# A nanobody against a Chloroflexota DUF1858 protein

The starting design is a nanobody (VHH) of 124 residues, and its target is a DUF1858 domain-containing protein from Chloroflexota.

Starting design: QVQLVESGGGLVQAGGSLTLSCVASGRISSANIMGWFRQAPGKEREFVAAIPISGSRTNYADSVKGRFTISRDDAKNTVYLQMNSLKPEETAVYYCAAIAVSSRDEGFFFEFYWGQGTQVTVSS

Target: MAFSINSKLGDLIANEQAKAVLEKHLPGMSTHPQLAMAKGMTLKMIAAFPQAGLSPDKLKAIDEDLQKIA

A model of the two together, with the target as the first chain:
Amino acid sequence: MAFSINSKLGDLIANEQAKAVLEKHLPGMSTHPQLAMAKGMTLKMIAAFPQAGLSPDKLKAIDEDLQKIA
Amino acid sequence: QVQLVESGGGLVQAGGSLTLSCVASGRISSANIMGWFRQAPGKEREFVAAIPISGSRTNYADSVKGRFTISRDDAKNTVYLQMNSLKPEETAVYYCAAIAVSSRDEGFFFEFYWGQGTQVTVSS
């Protein structure tokens, strides 16, 4: 399954390779206490808010790493 | 203190439509996203739709795309969910949520604020 910043967080956490990408760039995200409620949201939606602190460069790096997963 | 009050739920026949409303009040200045979630009996609360407070990019669960529309009226601090072509399996309590997203040193943090919920029942 192809992964990107448009993938739901729940799908990213369910795949060990995608989860590792999230932990590389966003340490602690896969164990976030509120993650269960956020599983239907995407990184792209979250990054639309400056308060999330997801710079365009970080988001691009995450997306590139996710696309490398077969 | 954040208060979210849902309204517009009720009984509707399959194929019908309902509009849900959520009025937000109190200290919501830290919330960046408003959304709708639903929970059927015996199931986990699931994401339905979200809209940013300061933008127009909406996000929908795949199961509702093309049938549901989230929108907002900033002057009234109100978020709407227009639900069309309703199916019996969409019977659930629908919750309005205000979602605060803030940065951490190497990530971000979610905090959820929930309304009481409004029952939607879709009869076959």

Every effect on binding described here, like every structure, is computed rather than measured. At the outset the nanobody cannot be placed on the target with any confidence, so we have no interface to inspect. Each step makes mutations in the best design so far and is compared with it. Mutations are always in the binder, and residues are numbered sequentially along each chain, not by an antibody scheme.

## Step 1: I33V and F108Y

I33V in CDR1 and F108Y in CDR3 leave predicted binding essentially unchanged. One removes a methyl group and the other adds a hydroxyl, but neither version of the nanobody settles into a reliable pose, so there are no contacts to interpret. The starting design stays.

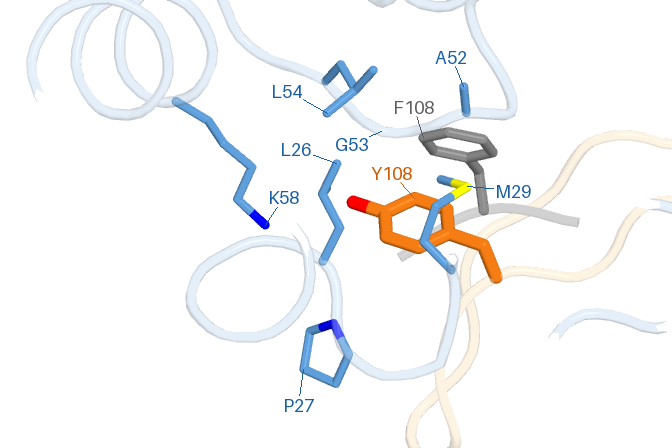
F108Y near target L26, P27 and M29, with the old side chain in gray, the new one in orange and target residues in blue. The close-ups each come from a single predicted structure, whose polar contacts are dashed; the description keeps to bonds found in a majority of the models.

## Step 2: I33V and V101L

With I33V now paired with V101L in CDR3, predicted binding is improved, and both mutations are carried forward. A pose emerges in which V33 rests against target M45 and F49, and L101 against target F49 and A52. Two aliphatic side chains thus share one aromatic ring. Since I33V did not help in step 1, the longer reach of leucine may be what matters, though the two could act together.

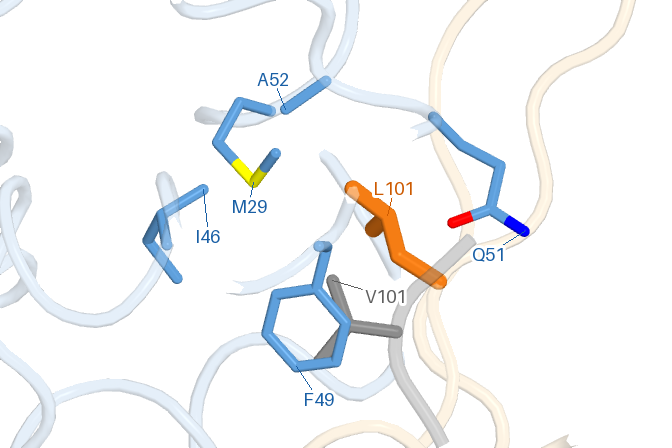
V101L among target M29, I46, F49, Q51 and A52.

## Step 3: G55S and F110L

The design with G55S in CDR2 and F110L in CDR3 ranks better and becomes the best design so far. Position 55 makes no consistent contact either way. F110 lay against target L9, M29, A38, M41, I46 and F49; L110 keeps M29 and F49 and adds target H32, to which its backbone also hydrogen-bonds. The binder's framework R45 loses target M37. The smaller side chain may let the loop sit more comfortably, although a contribution from S55 cannot be excluded.

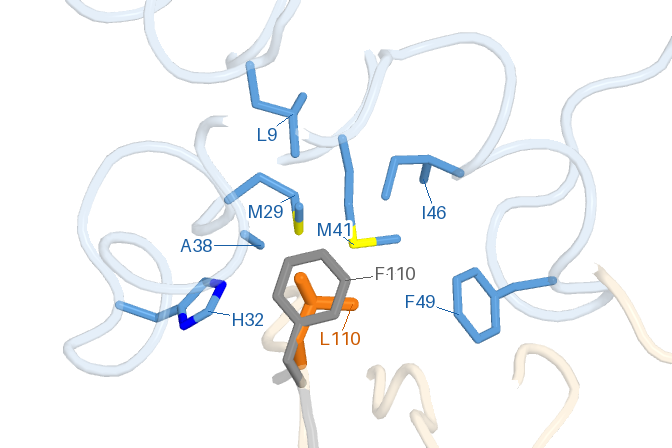
F110L and its surroundings, including target M29, H32, I46 and F49.

## Step 4: G107R and F108Y

Together, G107R and F108Y in CDR3 are predicted to diminish binding, and neither is kept. R107 only brushes target P27, G28 and T31. Y108 retains target L26 and P27, including the main-chain hydrogen bond to P27, but gives up M29 and A52. Elsewhere L101 gains target M29 and L54, while binder N32, I99 and L110 lose their packing with target P50, F49 and H32, respectively. The loop appears to rearrange at a net cost.

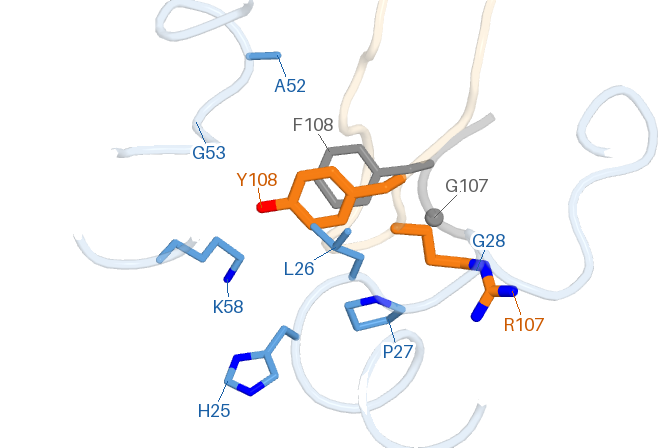
G107R and F108Y beside target L26, P27, G28 and A52.

## Step 5: I99Q and F112L

I99Q and F112L, both in CDR3, rank far worse and are discarded. I99 had been seated on target M41 and F49, and F112 on target Q34 and M37; now the nanobody has no dependable placement. A polar amide is probably a poor partner for methionine and phenylalanine, but losing the ring at 112 could matter as well.

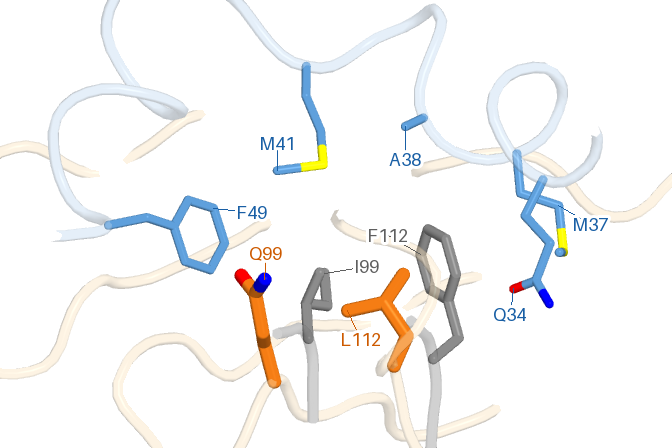
I99Q and F112L laid onto the earlier design's pose, with target Q34, M37, M41 and F49.

## Step 6: A50S and N59A

With A50S and N59A in CDR2, predicted binding is greatly reduced, so the pair is dropped. N59 had hydrogen-bonded to the backbone of target T42 and leaned on target M45, which A50 just grazed. The variant's pose is uncertain. Alanine cannot supply that side-chain hydrogen bond, and serine brings a hydroxyl toward a nonpolar methionine; either could be responsible.

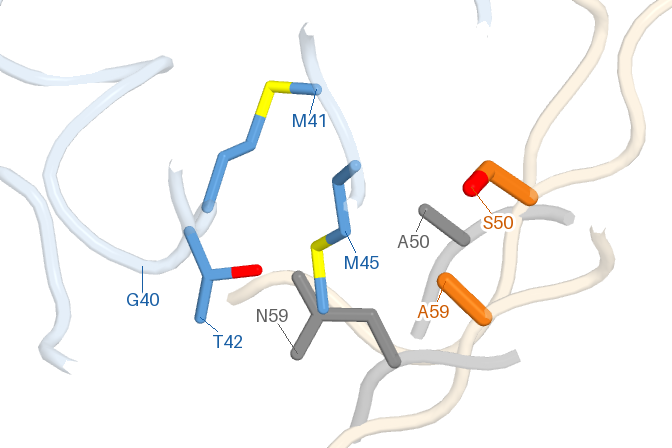
A50S and N59A next to target G40, M41, T42 and M45.

## Step 7: P52L and F112V

P52L in CDR2 and F112V in CDR3 are predicted to be strongly deleterious and are not retained. P52 had fitted against target M45 and A48, and F112 against target Q34 and M37, but no convincing pose survives. Valine may be too short to stand in for the ring, and replacing proline may loosen CDR2.

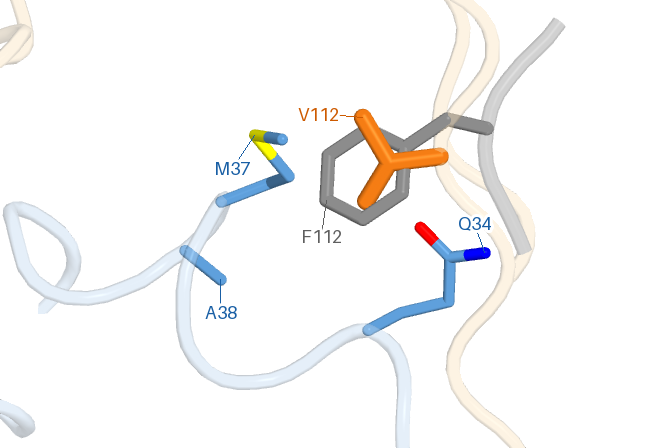
F112V with target Q34, M37 and A38.

## Step 8: A31S and R57V

A31S in CDR1 and R57V in CDR2 are predicted to boost binding, giving a new best design so far. Where A31 had no lasting contact, S31 meets target P50 and hydrogen-bonds to target Q51. R57 held a positive charge close to target K44, whereas V57 is neutral and lightly touches target M45. Binder A50 also closes onto M45, while binder N32 leaves target F49 and P50. The new hydrogen bond and the relief of repulsion are both plausible causes.

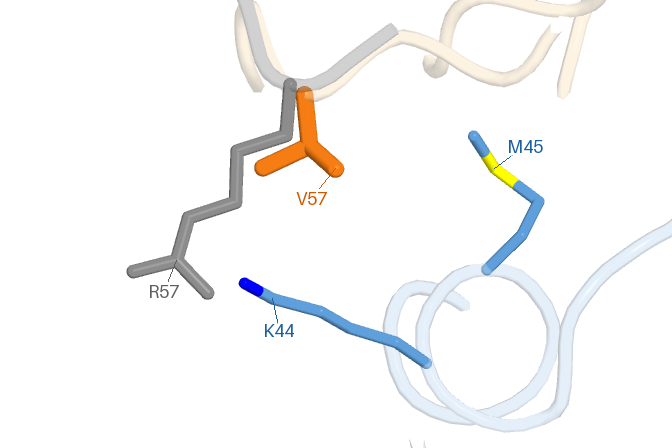
R57V beside target K44 and M45.

## Step 9: V57Y and F112H

The variant with V57Y and F112H underperforms in silico and is set aside. Y57 gains contacts, lying along target K44 and M45 and hydrogen-bonding to target T42. H112, however, hardly reaches target Q34 and M37, where phenylalanine packed. The loss at 112 may outweigh whatever the tyrosine adds.

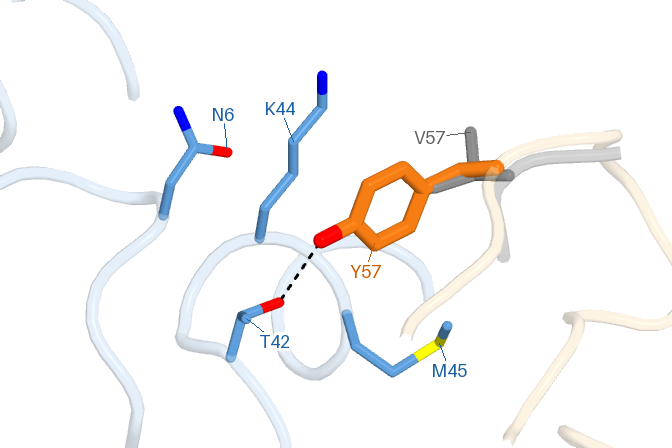
V57Y with target N6, T42, K44 and M45.

## Step 10: T58F and L110Q

T58F in CDR2 and L110Q in CDR3 sharply reduce predicted binding, and the best design so far stands. T58 was only at the fringe of target M45, whereas L110 nestled among target H32, I46 and F49. The variant cannot be placed reliably. I suspect the polar glutamine in that largely hydrophobic site, though the bulky ring at 58 is not cleared.

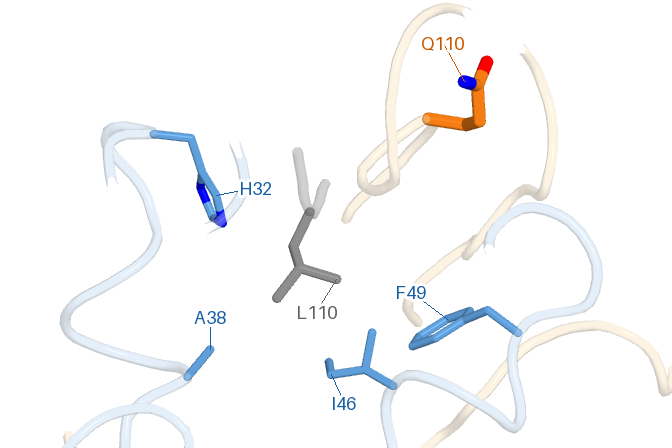
L110Q superimposed on the earlier design's pose, among target H32, A38, I46 and F49.

## Step 11: L101Y and L110H

The combination of L101Y and L110H ranks far worse and goes no further. Both leucines had touched target F49, with L101 also on target Q51 and A52, and L110 on target H32 and I46. With no trustworthy pose for the variant, we can only infer that flat, more polar rings fit poorly at one or both sites.

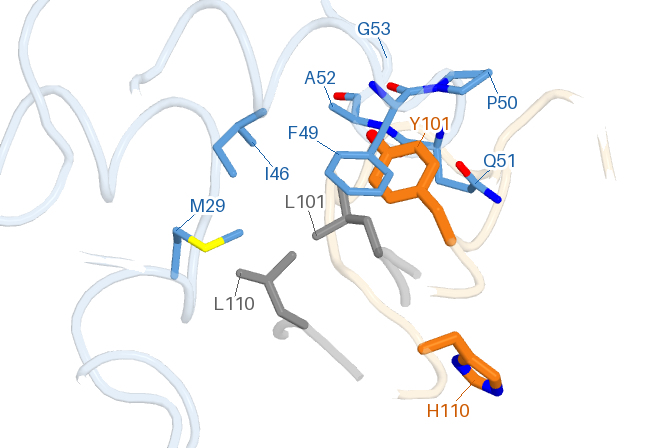
L101Y and L110H laid onto the earlier design's pose, near target I46, F49, Q51 and A52.

## Step 12: V33I and F108L

V33I, a return to the starting residue, and F108L are predicted to diminish binding greatly; both are rejected. I33 keeps target F49 but loses M45. L108 moves from target L26 and P27 to M29 and A52, giving up the main-chain hydrogen bond to P27. Among other shifts, binder P52 trades target A48 for F49, and binder N59 loses its bond to target T42. Losing hydrogen bonds in both CDR2 and CDR3 suggests that the whole interface is disturbed.

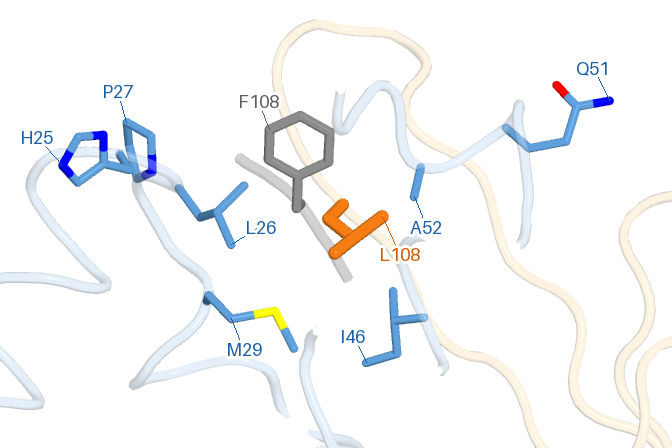
F108L amid target L26, P27, M29 and A52.

## Step 13: G107R and F108L

Combining G107R with F108L is predicted to be neutral, so neither is adopted. Glycine only skimmed the surface, but R107 forms a salt bridge with target E23, lies on G28 and hydrogen-bonds to T31. This time L108 preserves the main-chain bond to target P27 while contacting L26 and M29. The arginine's gains may offset a cost of removing the aromatic ring.

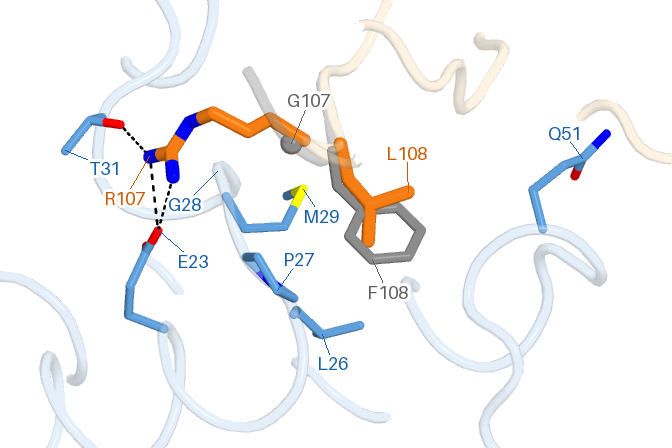
G107R and F108L with target E23, L26, P27, G28, M29 and T31.

## Step 14: I99L and F108Q

The design carrying I99L and F108Q underperforms badly in silico and is abandoned. Its pose is unresolved, where previously I99 met target M41 and F49, and F108 met target L26 and P27. Glutamine seems ill suited to a leucine and proline surface, but even the altered branching at 99 might contribute.

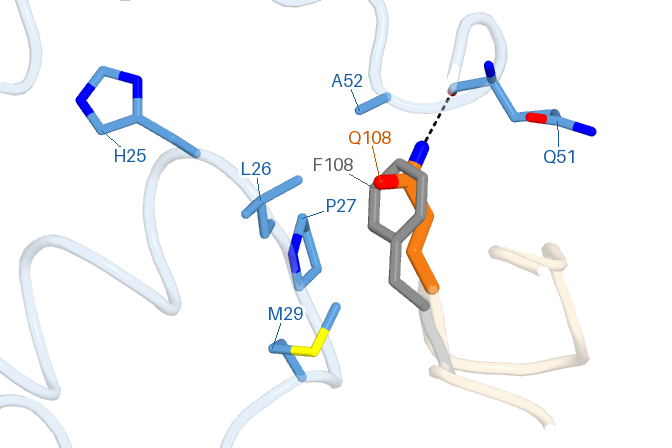
F108Q near target L26, P27, M29 and A52.

## Step 15: A50L and P52N

A50L and P52N in CDR2 rank far worse and are left behind. A50 and P52 had both pressed on target M45. Now the pose shifts, leaving L50 in glancing contact with target M41 and F49, and N52 with target A48, F49 and P50. Binder F47 picks up M45, and the CDR3 backbone gains hydrogen bonds to target H32 and Q34, but binder V33, F37 and N59 lose their holds on target M45, M37 and T42, respectively. There is probably little room for larger side chains here.

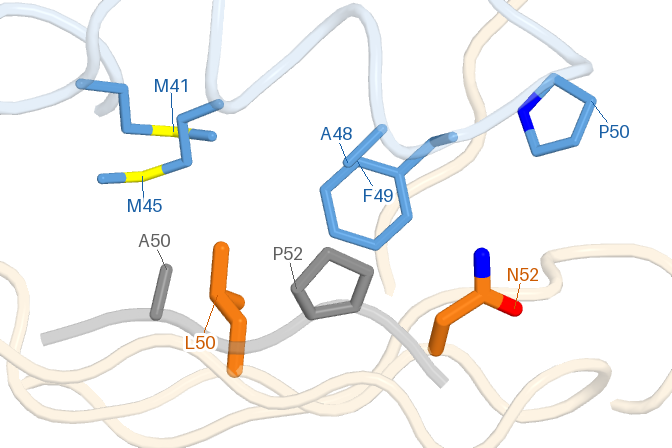
A50L and P52N facing target M41, M45, A48, F49 and P50.

## Step 16: T58S and L101Y

T58S with L101Y is predicted to be highly deleterious, and the pair is not kept. No clear pose remains. T58 had scarcely reached target M45, while L101 was well engaged with target F49, Q51 and A52. Because T58S is a mild change and L101Y also featured in step 11, the tyrosine is the likelier cause.

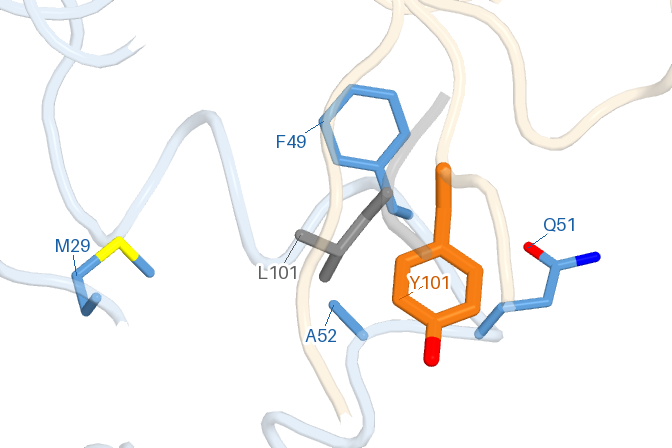
L101Y with target M29, F49, Q51 and A52.

## Step 17: E106G and G107R

With E106G and G107R in CDR3, predicted binding is improved, and this becomes the best design so far. Position 106 stays marginal, near target P27. Position 107 goes from a faint touch to packing against target G28 and hydrogen-bonding to target T31. Unlike in steps 4 and 13, the arginine arrives with F108 intact. That may explain the difference, or G106 may restore flexibility that the loop loses at 107.

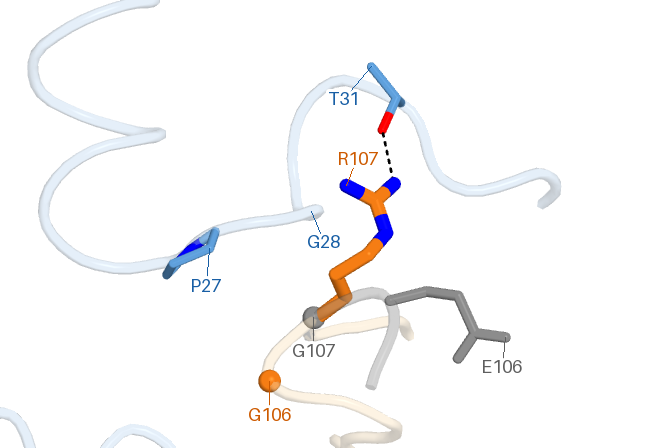
E106G and G107R beside target P27, G28 and T31.

## Step 18: R107P and F108Y

R107P and F108Y reduce predicted binding, so R107 and F108 remain. Proline loses the hydrogen bond to target T31 and merely grazes P27 and G28. Y108 keeps target L26, P27 and A52 and adds a hydrogen bond to the A52 backbone, but loses M29. The new bond apparently does not repay those losses.

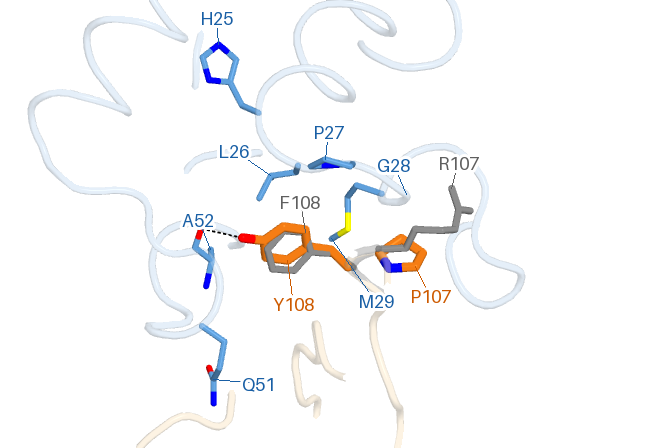
R107P and F108Y near target L26, P27, G28, M29 and A52.

## Step 19: F108Y and F109Y

After F108Y and F109Y in CDR3, predicted binding is about unchanged, and both phenylalanines stay. Y108 holds target L26, P27 and M29, along with the main-chain bond to P27, but loses A52. Y109 sits on target H32 just as F109 did. The two hydroxyls seem to be tolerated here without adding anything.

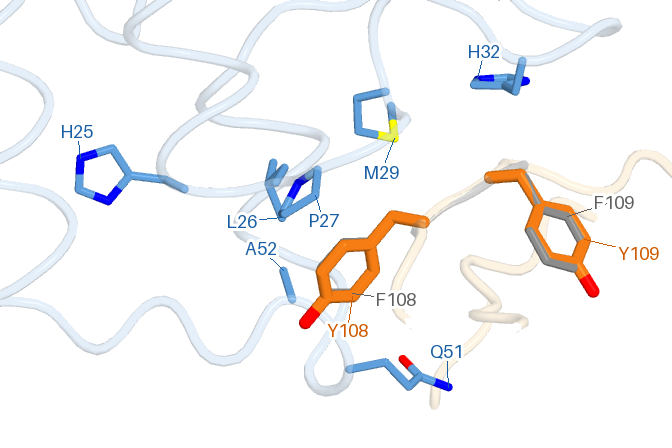
F108Y and F109Y with target L26, P27, M29 and H32.

## The resulting design

The best design overall comes from step 17 and carries A31S, I33V, G55S, R57V, V101L, E106G, G107R and F110L. It ranks far better than the start, and its interface is predicted with moderate confidence.

Final design: QVQLVESGGGLVQAGGSLTLSCVASGRISSSNVMGWFRQAPGKEREFVAAIPISSSVTNYADSVKGRFTISRDDAKNTVYLQMNSLKPEETAVYYCAAIALSSRDGRFFLEFYWGQGTQVTVSS

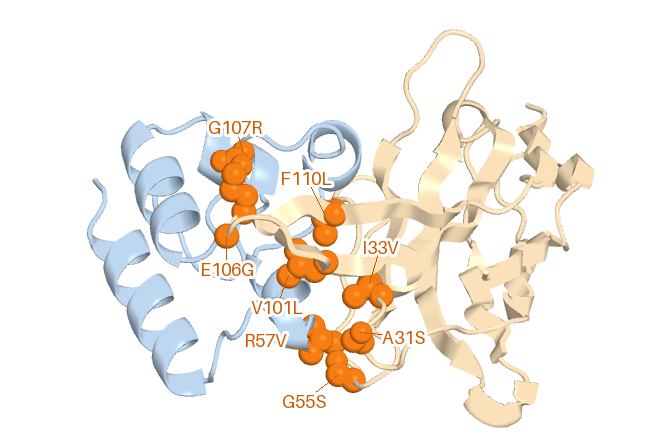
The whole final complex, with the target in pale blue, the binder in pale orange and side chains that differ from the start as orange spheres.

## What this target wants from a binder

The predictions favor a closely fitted hydrophobic surface over target F49 and the nearby methionines. Binder V33, I99, L101 and L110 surround F49 with aliphatic side chains, and the compact A50 and P52 cover target M45. Phenylalanine is favored at 112, joining framework F37, R45 and W114 on target M37, while framework F47 covers target G40 and M41. At 108, phenylalanine spans target L26, P27, M29 and A52 with its backbone bonded to P27; tyrosine and leucine appear only in designs that at best break even. Beside it, an aromatic ring at 109 rests on target H32.

Polar groups are favored where they have a partner: S31 with target Q51, N59 with the target T42 backbone, R107 with target T31, and framework D62 in a salt bridge with target K8. The arginine is part of a predicted gain only alongside G106 and F108.

The predictions argue against glutamine at 99, 108 or 110, polar rings at 101 or 110, extra bulk at 50 and 52, smaller residues at 59 or 112, and a positive charge near target K44. Because the mutations came in pairs, each of these preferences is an inference, firmest where different pairings agree, as they do for keeping L101, L110 and F112.